# A helical minibinder on a mixed polar and nonpolar surface

How can a small helical protein grip a surface where oily side chains alternate with charges, amides and exposed backbone? It has to cover the nonpolar parts while offering partners to any polar groups it takes out of water. The surface here belongs to a nucleotidyltransferase family protein from a Syntrophaceae bacterium, and the binder has 64 residues. Every structure and binding outcome below is a prediction, with no measurement behind it.

Target sequence: MEQLDVIKWLVAKLEENSIPYFITGSIASAYYGIPRFTHDIDLVVNVRKEDADRLVALFIHDGYISKEGIINAFAGTGMFNFIHDQTGWKVDFWISQGDAFALSCFSRARQVEIYVGFYAVMATAEDVLLHKVYWHKLTPSERQLGDARGIVAVQGECLDGAYIKKWSQKMGIAREIEQIMTGKDLPNLT

Starting binder: NKELIFLLFNAERKIFKFLDYVFEEIREADKEDRKELKKIARRLDKELAILLEARNELEEEEKQ

Folding the sequences together gives this model.
């Protein structure tokens, strides 16, 4: 059973149970930017702490899920995991805590064809770019920065520059975004 | 105390990274080893919850 089969199963389960979600992370950056293999399955879900027992009940028979892990997500970690037993694939569920950026991301997320004949809700290119740069600033990662550069290179003028600038300022990453958008982080070009 | 809050946060991060390592090991584990690795993961989640609760309480006290 391949990664796509797990994603199909996962998306169907979320949709059947009316759990708002969008795909993000490395799958989304590969979709908008330079494709690369990734072991990661990242989704943002709109759930509440009170949904913990419900979430456990939805997934416990298919793999590892932890009530404590879900509670810890709301207490500070920001995410909880599901490990699919049959395949060993790890799914990272990032929680939406209702902040202004998360609300914007959910309002902008749209259905895309991520594989031939398969549609799922995915973050916009702008929001994936903003997330990748934000994560890089918190925990420096050449992989995250490379993904961000790939999105800029492939999308180019299709990116909503005003939207990106607005949110980069609110998120405290305006300088980092400008460097990636203009290519000024290249060695000694100034 | 801000130093104790910082130390708790660093301990939380290390447990979270160890959880990530355990999850990667589950990917390749056989059925019996997977069962044991899941037990380890559940224990780490419980330890993480203790640290998170302690740090959140200290942060609330600092606001007052």
């Amino acid at each position: 059973m391949e990664q796509l089969d797990v994603i199909k199963w996962l998306v169907a389960k979320l949709e059947e149970n009316s759990i708002p979600y969008f795909i993000t992370g490395s799958i989304a950056s590969a979709y908008y930017g330079i494709p690369r293999f990734t072991h990661d399955i990242d989704l943002v879900v709109n759930v509440r702490k009170e949904d913990a027992d419900r979430l456990v009940a939805l997934f416990i028979h298919d793999g590892y899920i932890s009530k404590e892990g879900i509670i810890n997500a709301f207490a500070g970690t920001g995410m909880f995991n599901f490990i699919h037993d049959q395949t060993g694939w790890k799914v990272d569920f990032w929680i939406s805590q209702g902040d202004a950026f998360a609300l914007s991301c959910f309002s902008r997320a749209r259905q895309v064809e991520i594989y031939v004949g398969f549609y799922a809700v995915m973050a916009t290119a702008e929001d994936v770019l903003l997330h990748k740069v934000y994560w890089h600033k918190l925990t420096p990662s050449e992989r995250q920065l490379g993904d961000a550069r790939g999105i800029v290179a492939v999308q180019g003028e299709c990116l909503d520059g005003a939207y990106i600038k607005k949110w980069s300022q609110k998120m405290g990453i305006a300088r980092e975004i400008e460097q990636i958008m203009t290519g000024k982080d290249l060695p000694n070009l100034t | 105390n801000k130093e104790l809050i910082f130390l708790l946060f660093n301990a939380e991060r290390k447990i979270f990274k160890f959880l990530d390592y355990v999850f990667e090991e589950i990917r390749e584990a056989d059925k019996e080893d997977r069962k044991e690795l899941k037990k380890i993961a559940r224990r780490l989640d419980k330890e993480l919850a203790i640290l998170l609760e302690a740090r959140n309480e200290l942060e609330e006290e600092e606001k007052q």

Each step applies mutations to the binder and compares the result with the baseline, the best design up to that point. The baseline changes only where stated.

## The target's Y64–I83 patch and T77 edge

Step 1 is F23I. On binder helix 1, F23 lies against target Y64, N81, I83 and K90. Predicted binding is essentially unchanged. Isoleucine keeps these contacts except K90, which now forms a salt bridge with binder E24. A smaller nonpolar side chain seems able to cover this patch, though other contacts shift too.

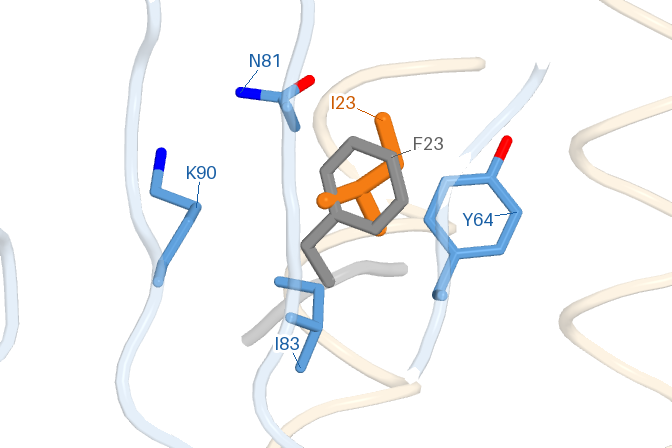
F23I beside target Y64, N81, I83 and K90, with the old side chain gray, the new one orange and target residues blue. These views use one predicted model apiece and draw its polar contacts as dashes; the text counts only contacts that most of the models share.

Step 2, L48M, changes a helix 2 leucine that rests on target T77. The variant outperforms the starting design in silico and becomes the baseline. Methionine holds on to T77 and also reaches target N72. Its longer, unbranched chain probably follows this polar surface more closely than leucine can.

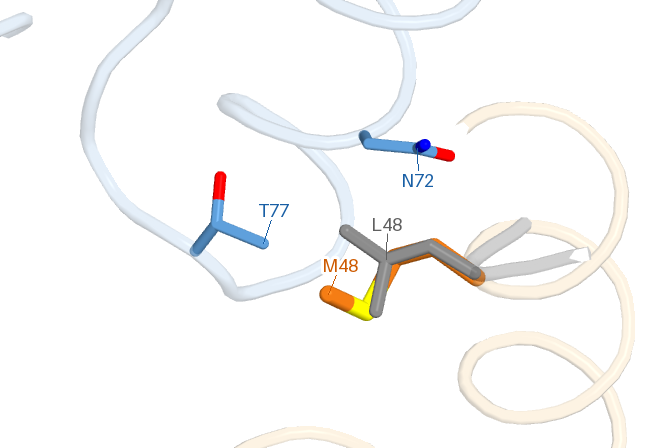
L48M with target N72 and T77.

Step 3 combines F23Y+R27I on helix 1. F23 covers the target's Y64 patch, while R27 hydrogen-bonds to target H39 and lies against H39 and G88. Predicted binding is sharply reduced. Tyrosine touches the same residues as phenylalanine, but I27 retains only G88. Either the added hydroxyl or the loss of H39 could be responsible.

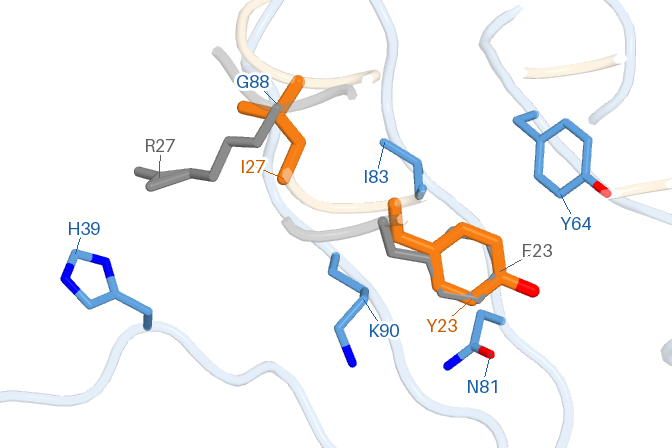
F23Y+R27I with target H39, Y64, N81, I83, G88 and K90.

In step 4, F23S puts a small polar side chain in place of the ring that contacts target Y64, N81, I83 and K90. It underperforms the baseline in silico by a wide margin. Serine hydrogen-bonds to N81 but gives up the packing, and that bond apparently cannot repay the lost nonpolar cover.

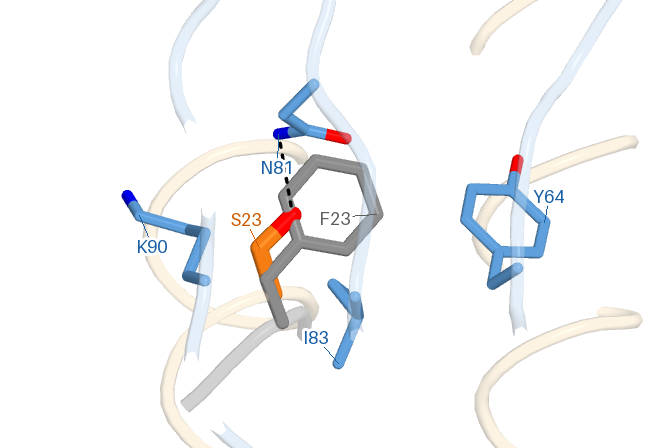
F23S with target Y64, N81, I83 and K90.

## The target's Y64–N72 stretch and neighbouring strands

Step 5 is K46E+A49V, both on helix 2. K46 grazes target E68, and A49 only brushes E68 and N72. Predicted binding is greatly reduced, and the binder has no reliable placement from which to read new contacts. Glutamate may repel E68, or branched valine may crowd a close approach.

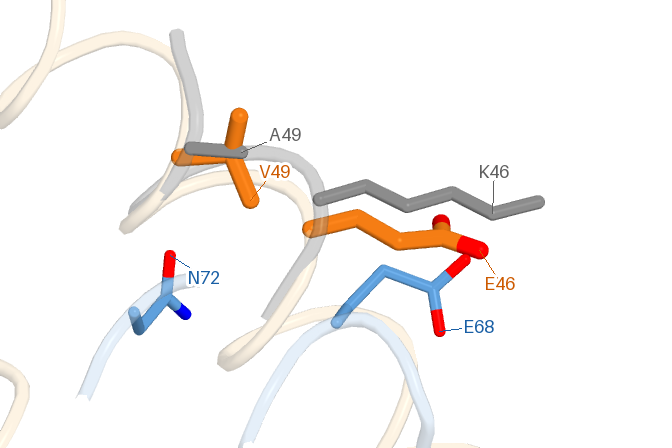
K46E+A49V with target E68 and N72.

Step 6 pairs I26V+R42I. On helix 1, I26 makes faint contact with target I83; on helix 2, R42 lies along target Y64 and hydrogen-bonds to the backbone of I65. The pair badly underperforms in silico, leaving the binding geometry uncertain. Isoleucine has no side-chain donor to replace arginine's, which is a plausible cost, but I26V may contribute.

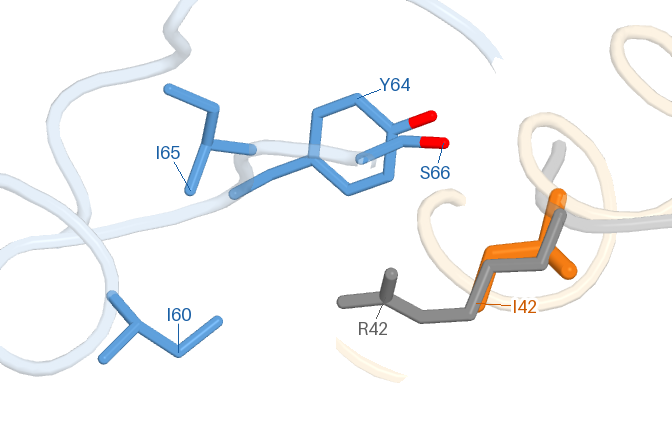
R42I with target I60, Y64, I65 and S66.

Step 7, F23L, again replaces the ring over target Y64, N81, I83 and K90. Predicted binding stays about level with the baseline. Leucine contacts all of those residues. Together with isoleucine, it suggests that this position needs hydrocarbon bulk but can do without aromaticity.

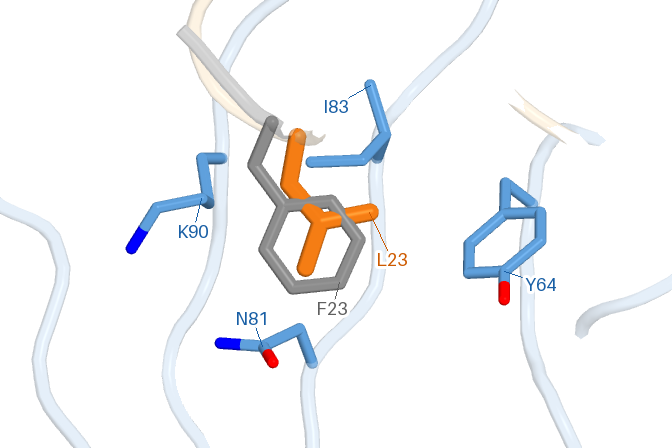
F23L with target Y64, N81, I83 and K90.

Step 8 applies A41K+D45N to helix 2. A41 sits against target Y64. D45 hydrogen-bonds to target Y64 and S66, touches E68, and makes a backbone hydrogen bond with N72. Predicted binding is heavily reduced, with no dependable docked arrangement. Lysine may be too large for the alanine's space, and a neutral amide may be a poor substitute for the carboxylate; neither is tested alone.

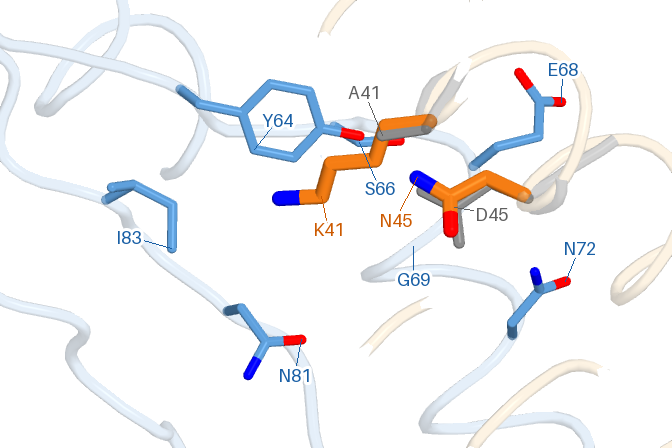
A41K+D45N laid onto the earlier design's pose, with target Y64, S66, E68, G69, N72, N81 and I83.

## From the target's central helix to its flanking loops

Step 9, A49L+L52M, alters helix 2 where A49 skims target E68 and N72, and L52 covers N72, A75 and G76. The variant falls far below the baseline in silico. L49 now presses on target E68 and I71, and M52 extends to T77. However, binder M48 loses T77, and binder N56 loses its hydrogen bond to the backbone of target A75. The extra bulk may displace the helix, so new contacts come at the expense of existing ones.

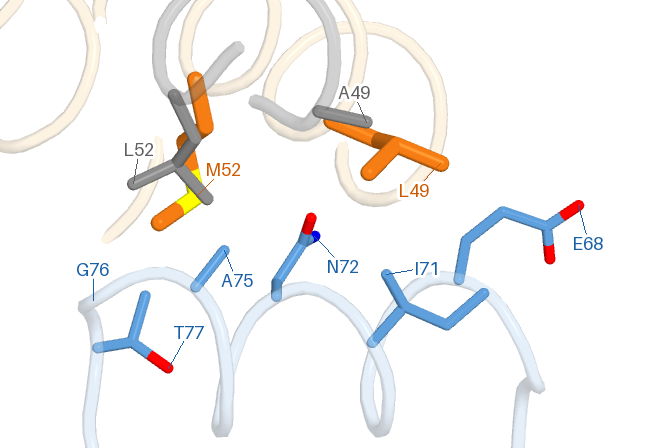
A49L+L52M with target E68, I71, N72, A75, G76 and T77.

Step 10 is R27P+R34T. R27 engages target H39 and G88, while R34, on helix 2, hydrogen-bonds to the backbone of target D85. Predicted binding is reduced. Proline keeps only G88, and threonine makes no lasting target contact. The lost reach may matter, as may proline's tendency to disrupt a helix.

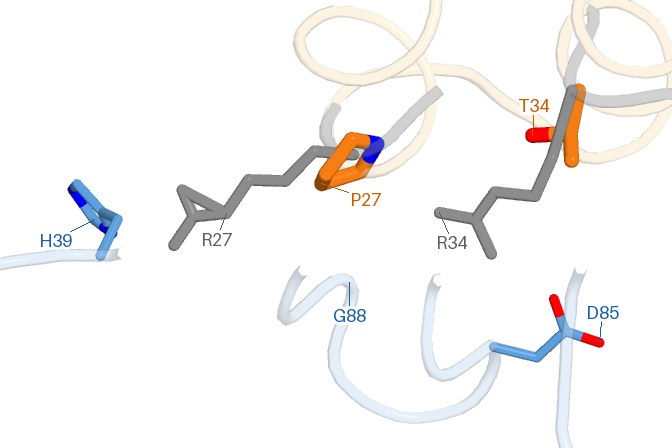
R27P+R34T with target H39, D85 and G88.

Step 11 brings D45A+A49S. D45 supplies hydrogen bonds to target Y64, S66 and N72, and A49 lies just within reach of E68 and N72. In silico, this design underperforms severely and cannot be placed on the target with confidence. Removing the carboxylate is a likely cost, as in step 8, although serine also favors a helix less than alanine does.

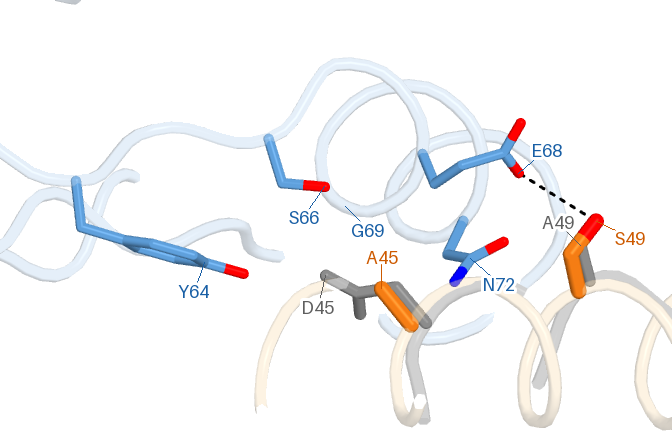
D45A+A49S with target Y64, S66, E68, G69 and N72.

Step 12, K38Y+R42F, replaces basic helix 2 residues that both lie against target Y64. K38 also forms a salt bridge with target D85, and R42 bonds to the I65 backbone. The result is reduced predicted binding. Both rings contact Y64, with Y38 hydrogen-bonding to D85 and F42 touching S66. Aromatic packing seems not to make up for the missing salt bridge and backbone bond.

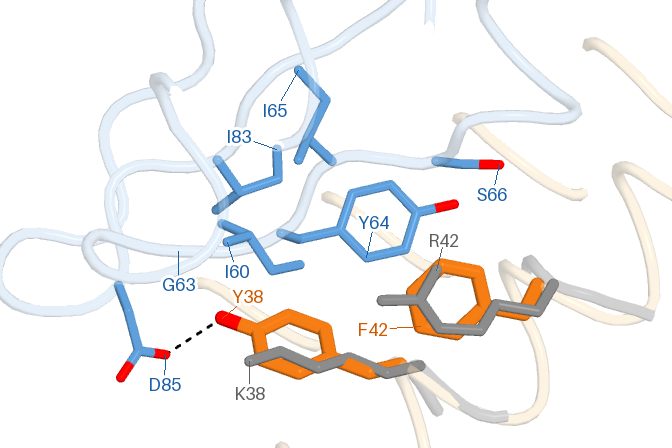
K38Y+R42F with target I60, G63, Y64, I65, S66, I83 and D85.

Step 13 tests F23Y alone, adding a hydroxyl to the ring that meets target Y64, N81, I83 and K90. Predicted binding is strongly reduced, so this mutation could by itself account for step 3. The ring's partners are the same, but binder R42 loses its bond to target I65, binder D45 loses its bond to Y64, and binder E24 comes near the like-charged target D40. The hydroxyl may be poorly accommodated and nudge the binder out of position.

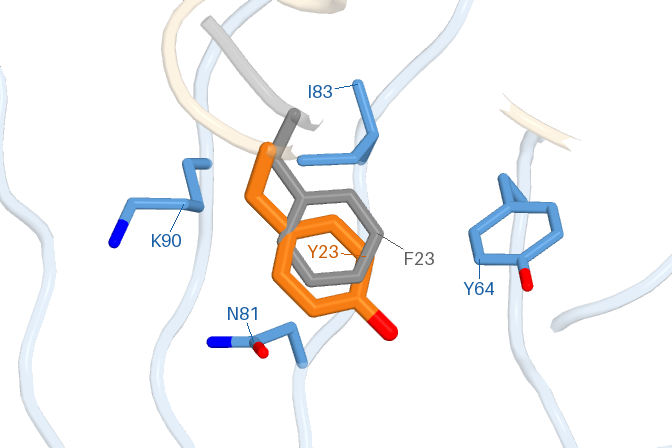
F23Y with target Y64, N81, I83 and K90.

## The rim and the face of binder helix 2

Step 14 is F16I+R34K. F16, on helix 1, touches target M79, and R34 bonds to the backbone of target D85. Predicted binding is improved, and both mutations enter the baseline. I16 has no persistent target contact, and K34 only grazes D85. The contacts do not explain the gain, and neither mutation can be credited separately.

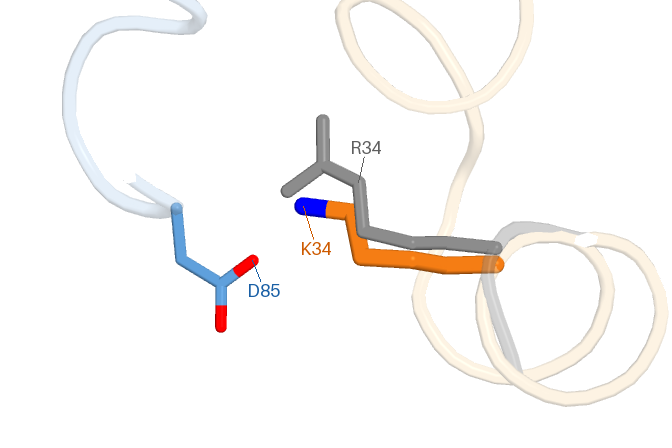
R34K with target D85.

Step 15 makes R43E+D45E on helix 2. R43 has no regular partner on the target, whereas D45 bonds to target Y64, S66 and N72 and touches E68. This variant outperforms the baseline in silico and replaces it. E43 also stays clear of the target. E45 gives up the Y64 and S66 bonds, lies against E68 and G69, and adds a hydrogen bond to N72 while keeping the backbone one. The longer acid may suit N72 better, though the charge reversal at position 43 could also help.

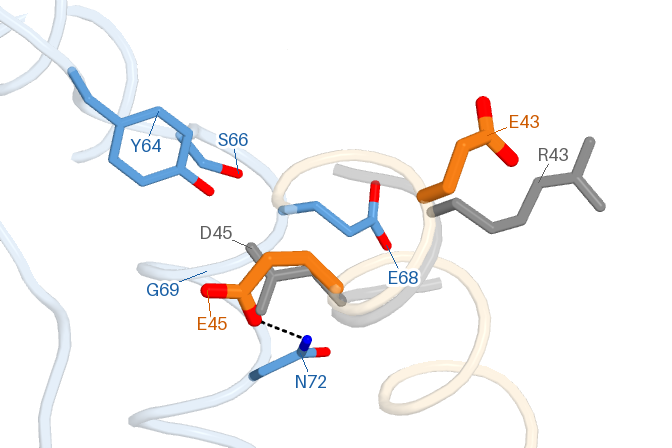
R43E+D45E with target Y64, S66, E68, G69 and N72.

Step 16 is A41V+L52Y. A41 rests on target Y64, and L52 spans target N72, A75, G76 and T77. Predicted binding is drastically reduced, and no trustworthy complex emerges. Both mutations add bulk where helix 2 already meets the target, so crowding at either position is a reasonable guess.

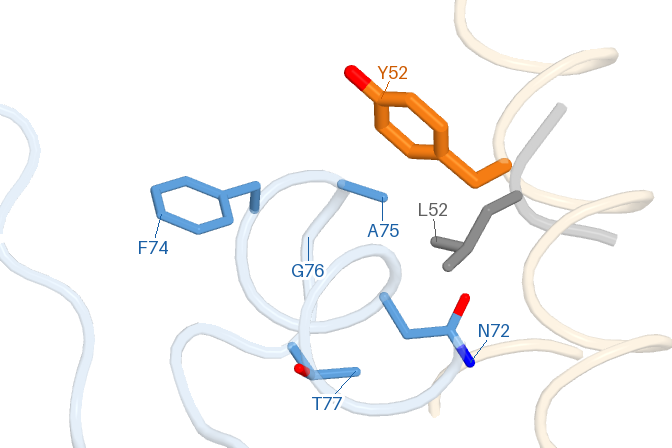
L52Y with target N72, F74, A75, G76 and T77.

## What the surface asks of a binder

The best design comes from step 15 and carries F16I+R34K+R43E+D45E+L48M. It far outperforms the start in silico, with a confidently predicted interface.

Final binder: NKELIFLLFNAERKIIKFLDYVFEEIREADKEDKKELKKIARELEKEMAILLEARNELEEEEKQ

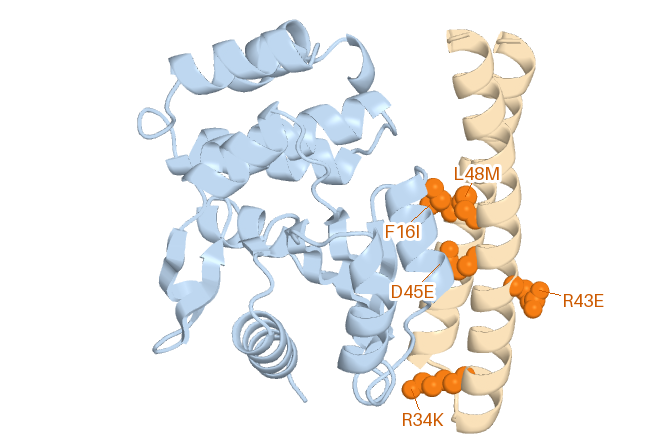
The final complex, with the target pale blue, the binder pale orange and side chains that differ from the start as orange spheres.

The predictions favor a sizeable nonpolar residue at binder position 23, over target Y64, N81, I83 and K90. Phenylalanine, leucine and isoleucine serve about equally, while serine and tyrosine are best avoided. Near target N72 and T77, methionine is preferred to leucine at position 48, alongside L52.

Long basic side chains supply much of the modelled polar contact. In the final complex, binder K38 pairs with target D85, K34 bonds to the D85 backbone, and R42 bonds to the I65 backbone. Binder R27 lies against target H39 and G88, and R13 bonds to T139. Along helix 2, E45 engages target N72, and N56 bonds to the A75 backbone.

Evidence from paired mutations is less specific, but the predictions favor keeping an acid at binder position 45, alanine at 41 and 49, and leucine at 52. They argue against adding bulk along that closely fitted face, or exchanging the basic residues at 27, 38 and 42 for nonpolar or aromatic ones.